# Binding a mixed polar and nonpolar site on a VRR-NUC domain

The site on this VRR-NUC domain-containing protein, from uncultured Paraglaciecola sp., mixes aromatic and aliphatic side chains with charged groups and loop backbone. A binder must cover the greasy surface without leaving polar groups stranded, cut off from both water and a partner.

Target sequence: MLTEAQEQKAVAQYLDYTGLLWCHVPNGGKRNKIIAANLKREGAKAGVPDILIFEPVHKFVGTAIELKIQKGGRLSEPQKEWLQALQDRNWCTRVCNGADYAIQVIKELYGV

The starting design, a 64-residue minibinder with three helices: LEAQVKRFKKLSPEEKRAILSAMRTILALWKEFRKKSGDLYSKANLKDIIKGFEKFLGAHEAAA

All structures and outcomes here are model predictions, untested by experiment. Each trial makes one or more swaps in the running best, initially the starting design.

## The face of helix 2

In trial 1, the A3->S/L29->A/E32->L mutant is predicted to bind far less avidly than the running best. Binder L29 originally lies against target W82, A85, L86 and R89, and binder E32 forms a salt bridge with that arginine, while position 3 has no steady contact. The variant finds no reliable pose. Lost packing and lost charge pairing are both plausible causes.

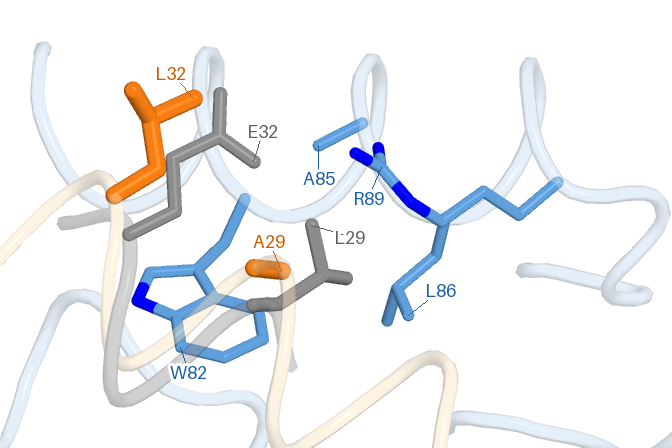
L29->A/E32->L beside target W82, A85, L86 and R89, with old side chains gray, new ones orange and target residues blue. The close-ups each come from a single predicted structure, whose polar contacts are dashed; the text follows the consensus of the predictions, so the two can differ.

Trial 2 sets L29->K against the running best: much weaker, by prediction. This swap alone leaves the binder without a dependable placement. Lysine probably brings its charge into a largely nonpolar patch, close to the like charge of target R89.

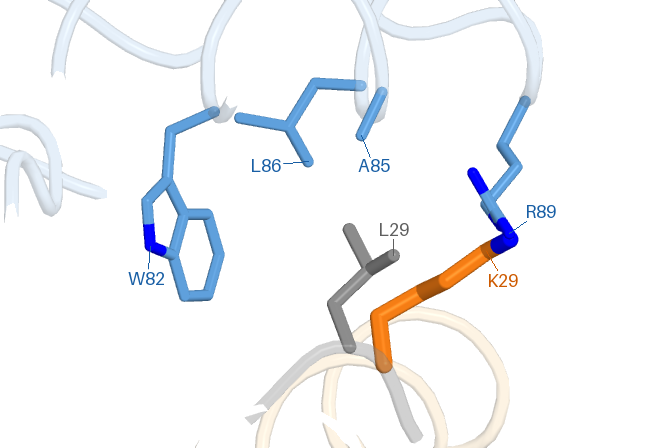
L29->K laid onto the earlier pose, with target W82, A85, L86 and R89.

The I26->V/L29->Y/N45->D variant of trial 3 is expected to bind less tightly than the running best. Binder I26 normally meets target L52, F54 and W91, while binder N45, in helix 3, only grazes target P26 and L39. No convincing pose emerges. Tyrosine may be too bulky for position 29, although the other swaps could contribute.

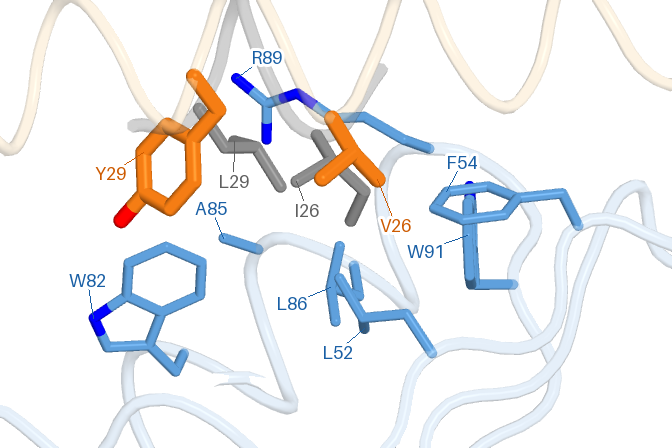
L29->Y and I26->V among target L52, F54, W82, L86 and W91.

With V5->I/A22->K, in trial 4, the binder is predicted to fall far short of the running best. Binder V5 makes no lasting contact, whereas A22 nestles against target F54, V61 and W91. The complex becomes uncertain, leaving no contacts to show which swap is responsible.

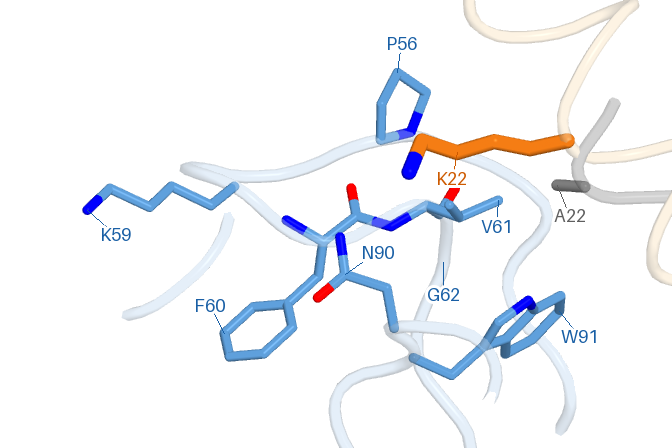
A22->K laid onto the earlier pose, near target P56, V61 and W91.

## The central patch and its surroundings

In trial 5, the K47->E mutant is expected to bind about as well as the running best. Neither side chain holds a contact with the target, which probably explains why reversing this helix 3 charge matters so little. The swap is not kept.

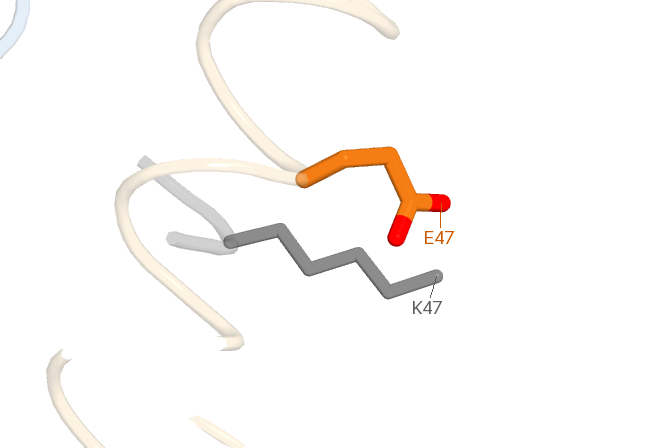
K47->E, with no target residue close enough to draw.

Trial 6 compares A3->G/I26->F with the running best: roughly equivalent in predicted binding. Binder position 3 stays out of contact. The phenylalanine retains target L52, F54 and W91 and also reaches V48 and W82. Binder Q4 gains a hydrogen bond to target D16, but binder A22 loses target W91. The pocket appears to accept a ring without clear benefit, and neither swap is retained.

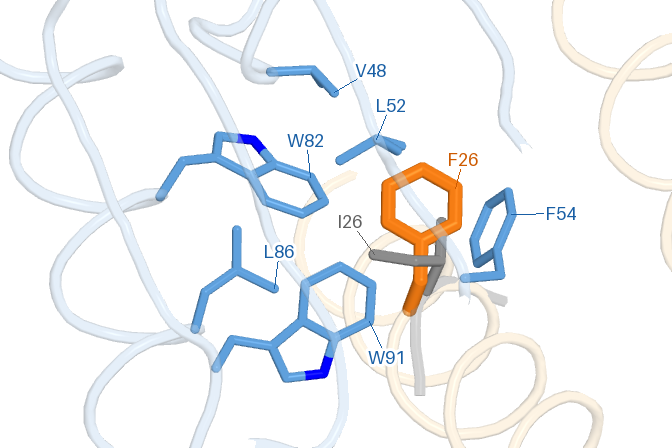
I26->F among target V48, L52, F54, W82 and W91.

The Q4->E/M23->Q variant of trial 7 is predicted to bind far less tightly than the running best. Beforehand, binder Q4 rests on target G19 and L21, and binder M23 on target L21 and F54; afterwards, no pose is trustworthy. Glutamine may be too polar for the methionine's place, or glutamate may be repelled by target D16 and E55.

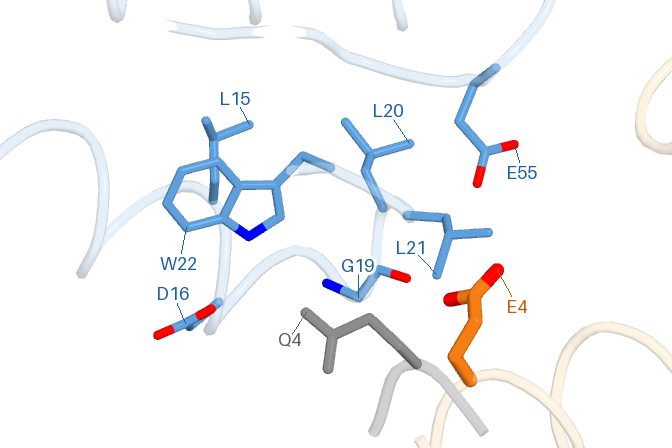
Q4->E laid onto the earlier pose, near target D16, G19, L21 and E55.

Carrying I26->V/L29->V, the binder of trial 8 is expected to track the running best closely. Binder V26 trades target F54 for W82, and binder V29 gives up only target L86. The changes at binder Q4 and A22 seen in trial 6 recur. Smaller nonpolar side chains seem adequate here, which shifts suspicion in trial 3 toward the tyrosine or aspartate. The starting design remains the running best.

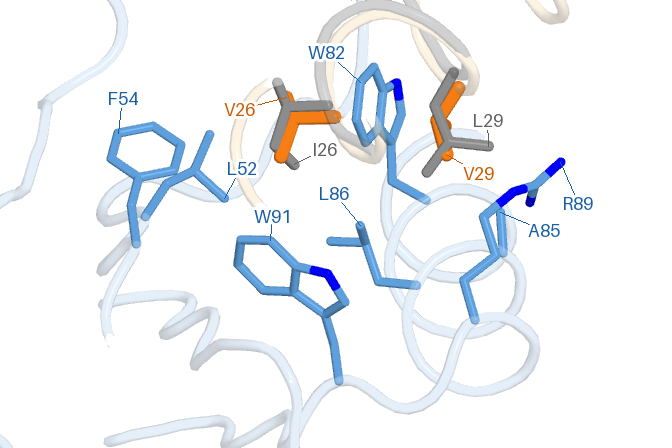
I26->V/L29->V against target L52, F54, W82, L86 and W91.

## Helix 3 and the neighbouring helix 2

In trial 9, the W30->L/N45->Q mutant is predicted to bind more avidly than the running best. Binder L30 touches target W82, as the tryptophan did. Binder Q45 hydrogen-bonds to the backbone of target A46, perhaps because it reaches farther than asparagine. The pose also shifts: binder R7 bonds to the backbone of target G19, and binder L46 and I49 settle on target A46 and V25, respectively. Credit cannot be divided between the swaps, and both are carried forward.

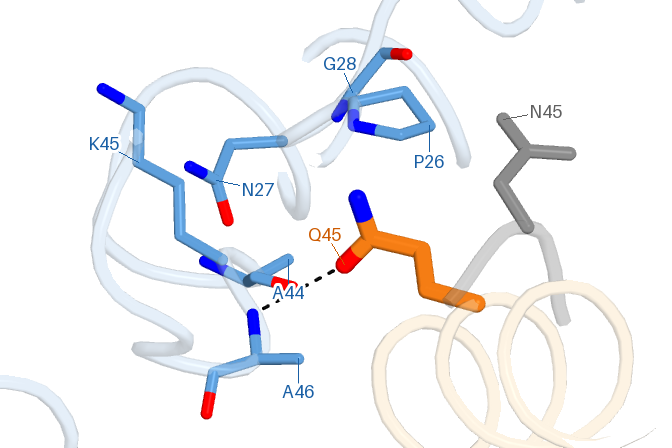
N45->Q near target P26, N27 and A46, with the old binder laid onto the new pose.

Trial 10 weighs H60->F against the running best: stronger in the model. The histidine has no steady partner, but phenylalanine covers target L21, and binder F56 now lies against target C23 and F54. A nonpolar ring plausibly extends the hydrophobic interface along helix 3, outweighing the contacts lost from binder A18 to target P56 and from binder T25 to target W91. F60 joins the running best.

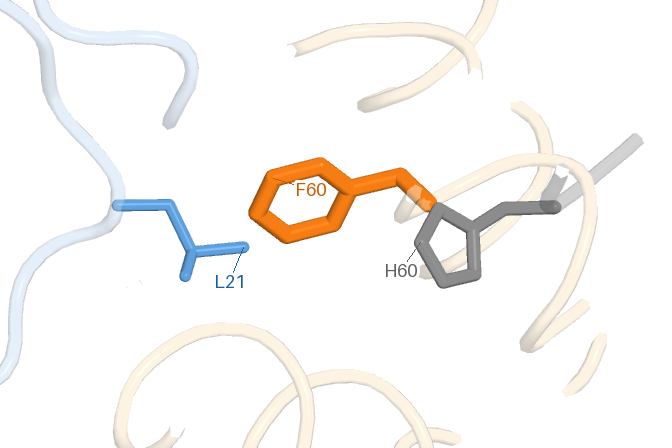
H60->F beside target L21.

Taken alone, the A22->V swap of trial 11 is expected to bind less tightly than the running best. Valine adds target V61 to the alanine's current partners, F54 and W91. Helix 1 and binder M23 also gain contacts, but binder I19, T25 and L29 lose target F54, R89 and A85, respectively. Branching so near the backbone may nudge helix 2 out of place.

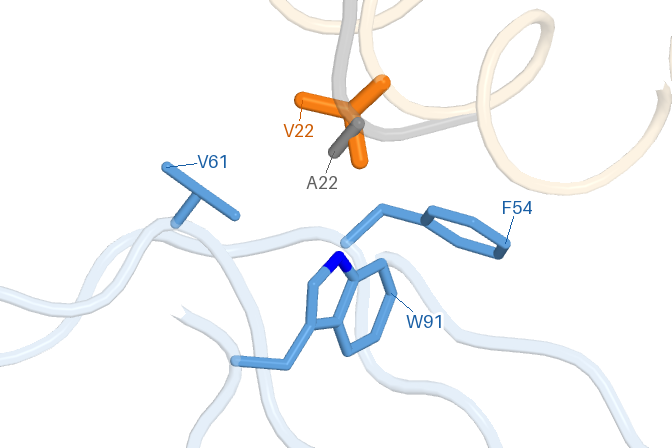
A22->V against target F54, V61 and W91.

With R17->K, in trial 12, predicted binding stays close to that of the running best. This helix 2 position keeps its positive charge and has no persistent target contact either way. The swap is dropped.

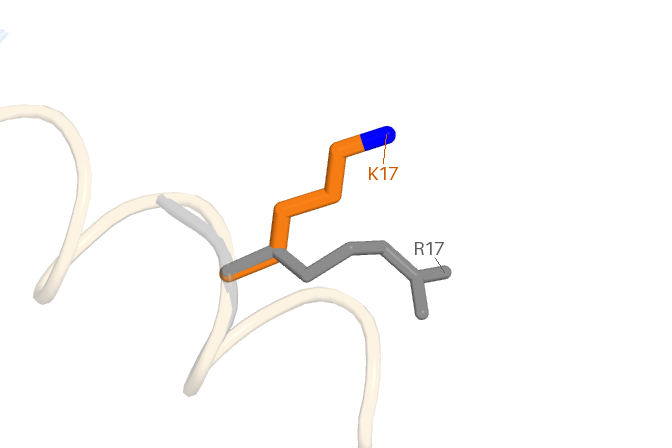
R17->K, with no target residue near enough to show.

In trial 13, the Q45->V/F56->I mutant is predicted to bind less avidly than the running best. Valine cannot make glutamine's side-chain hydrogen bond to target A46 and instead touches target E42, as binder Y41 now does. Isoleucine loses the hold of binder F56 on target C23 and F54. Either loss could explain the decline.

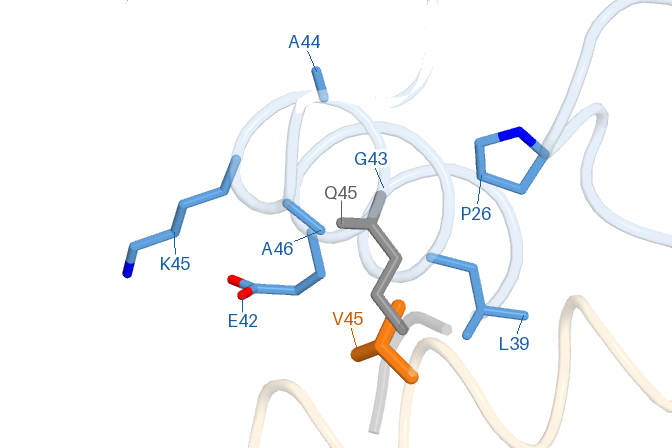
Q45->V near target E42, K45 and A46.

## The two ends of the helix 2 face

Trial 14 sets A22->Y/M23->L/F33->K against the running best: far weaker, as computed. Binder A22 and M23 previously share target F54, while binder F33 covers target E81, W82 and A85. The variant has no credible pose. Lysine may replace that ring poorly despite the nearby glutamate, or a rigid tyrosine may crowd position 22.

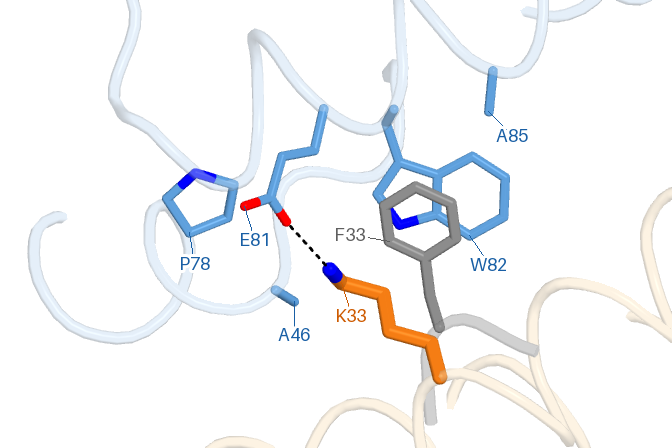
F33->K near target E81, W82 and A85.

The F8->Y/L29->M/Y41->F variant of trial 15 is expected to bind less tightly than the running best. Binder positions 8 and 29 keep their partners, target L21 and the W82 patch. Binder position 41, previously free, now meets target A46, P78, E81 and W82, and binder L40 gains contacts nearby. The broken salt bridge between binder R7 and target E55 may offset these gains, but the contacts give no clear explanation.

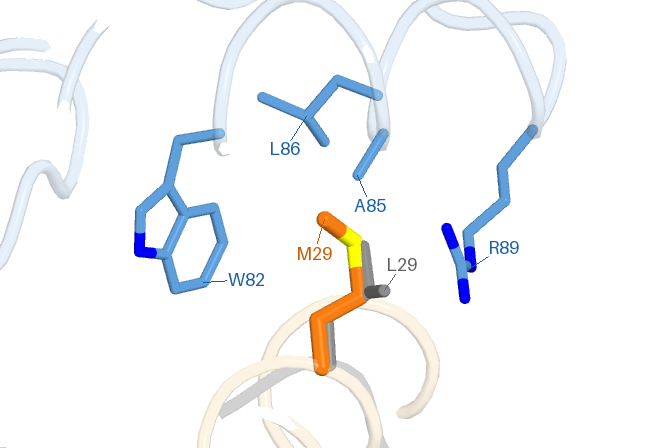
L29->M against target W82, A85, L86 and R89.

With L1->M/A3->K/A22->K, the binder of trial 16 is predicted to outbind the running best. Binder positions 1 and 3 remain out of contact. Binder K22 packs along target F54, V61 and W91 and hydrogen-bonds to the backbone of F54 and V61. Its flexible chain appears to cross the nonpolar surface and deliver its amine to carbonyls. Binder Q4 and I49 gain target W22 and P26, respectively, while binder I19, T25 and L29 each shed a contact. All three swaps are kept, though none is tested alone. The same lysine accompanies a large predicted loss in trial 4, so the shifted pose or its companion swaps may decide its value.

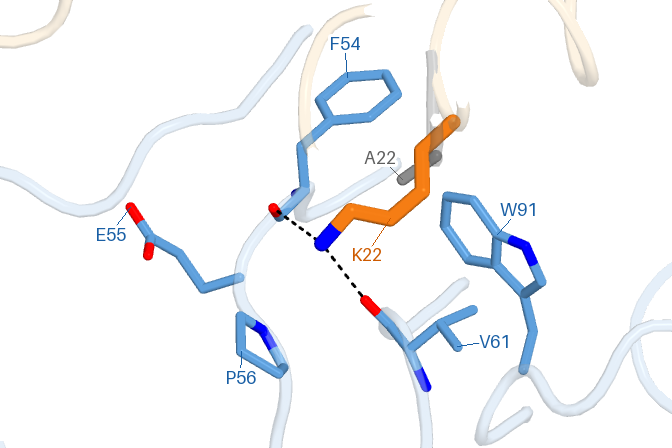
A22->K with target F54, E55, P56, V61 and W91.

## What the target asks of a binder

The best design overall carries L1->M/A3->K/A22->K/W30->L/N45->Q/H60->F. It has a confidently modelled interface and is predicted to bind far better than the start.

Final sequence: MEKQVKRFKKLSPEEKRAILSKMRTILALLKEFRKKSGDLYSKAQLKDIIKGFEKFLGAFEAAA

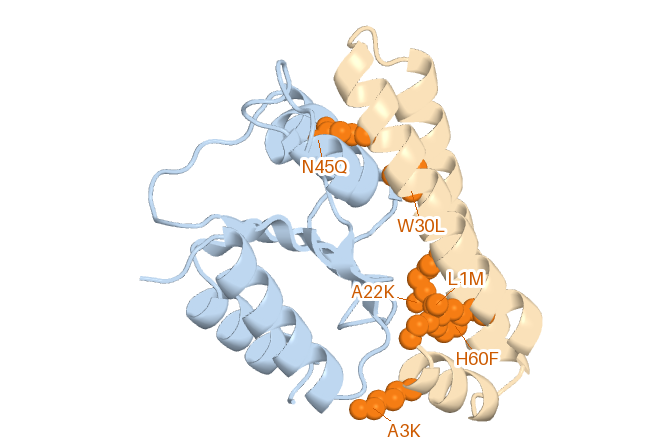
The final complex, with the target pale blue, the binder pale orange and side chains that differ from the start as orange spheres.

The predictions favor a nonpolar helix 2 face, with binder M23, I26, L29, L30 and F33 spanning target F54, L52, W91 and W82. Position 26 tolerates several hydrophobic sizes, and position 29 suits leucine or valine. Aromatic rings at binder positions 8, 53, 56 and 60 cover target L21, C23 and F54, with the clearest evidence for F60.

Around this core, the predictions favor long polar side chains that reach target backbone: binder Q45 to N27 and A46, binder R7 to G19 (with a salt bridge to E55) and, in the final context, binder K22 to F54 and V61. Binder positions 17 and 47 tolerate the swaps tried.

The predictions disfavor lysine at binder position 29 and valine at 22. Less certainly, since these changes come with others, they argue against polar residues at 23 or 33 and against removing Q45 or F56.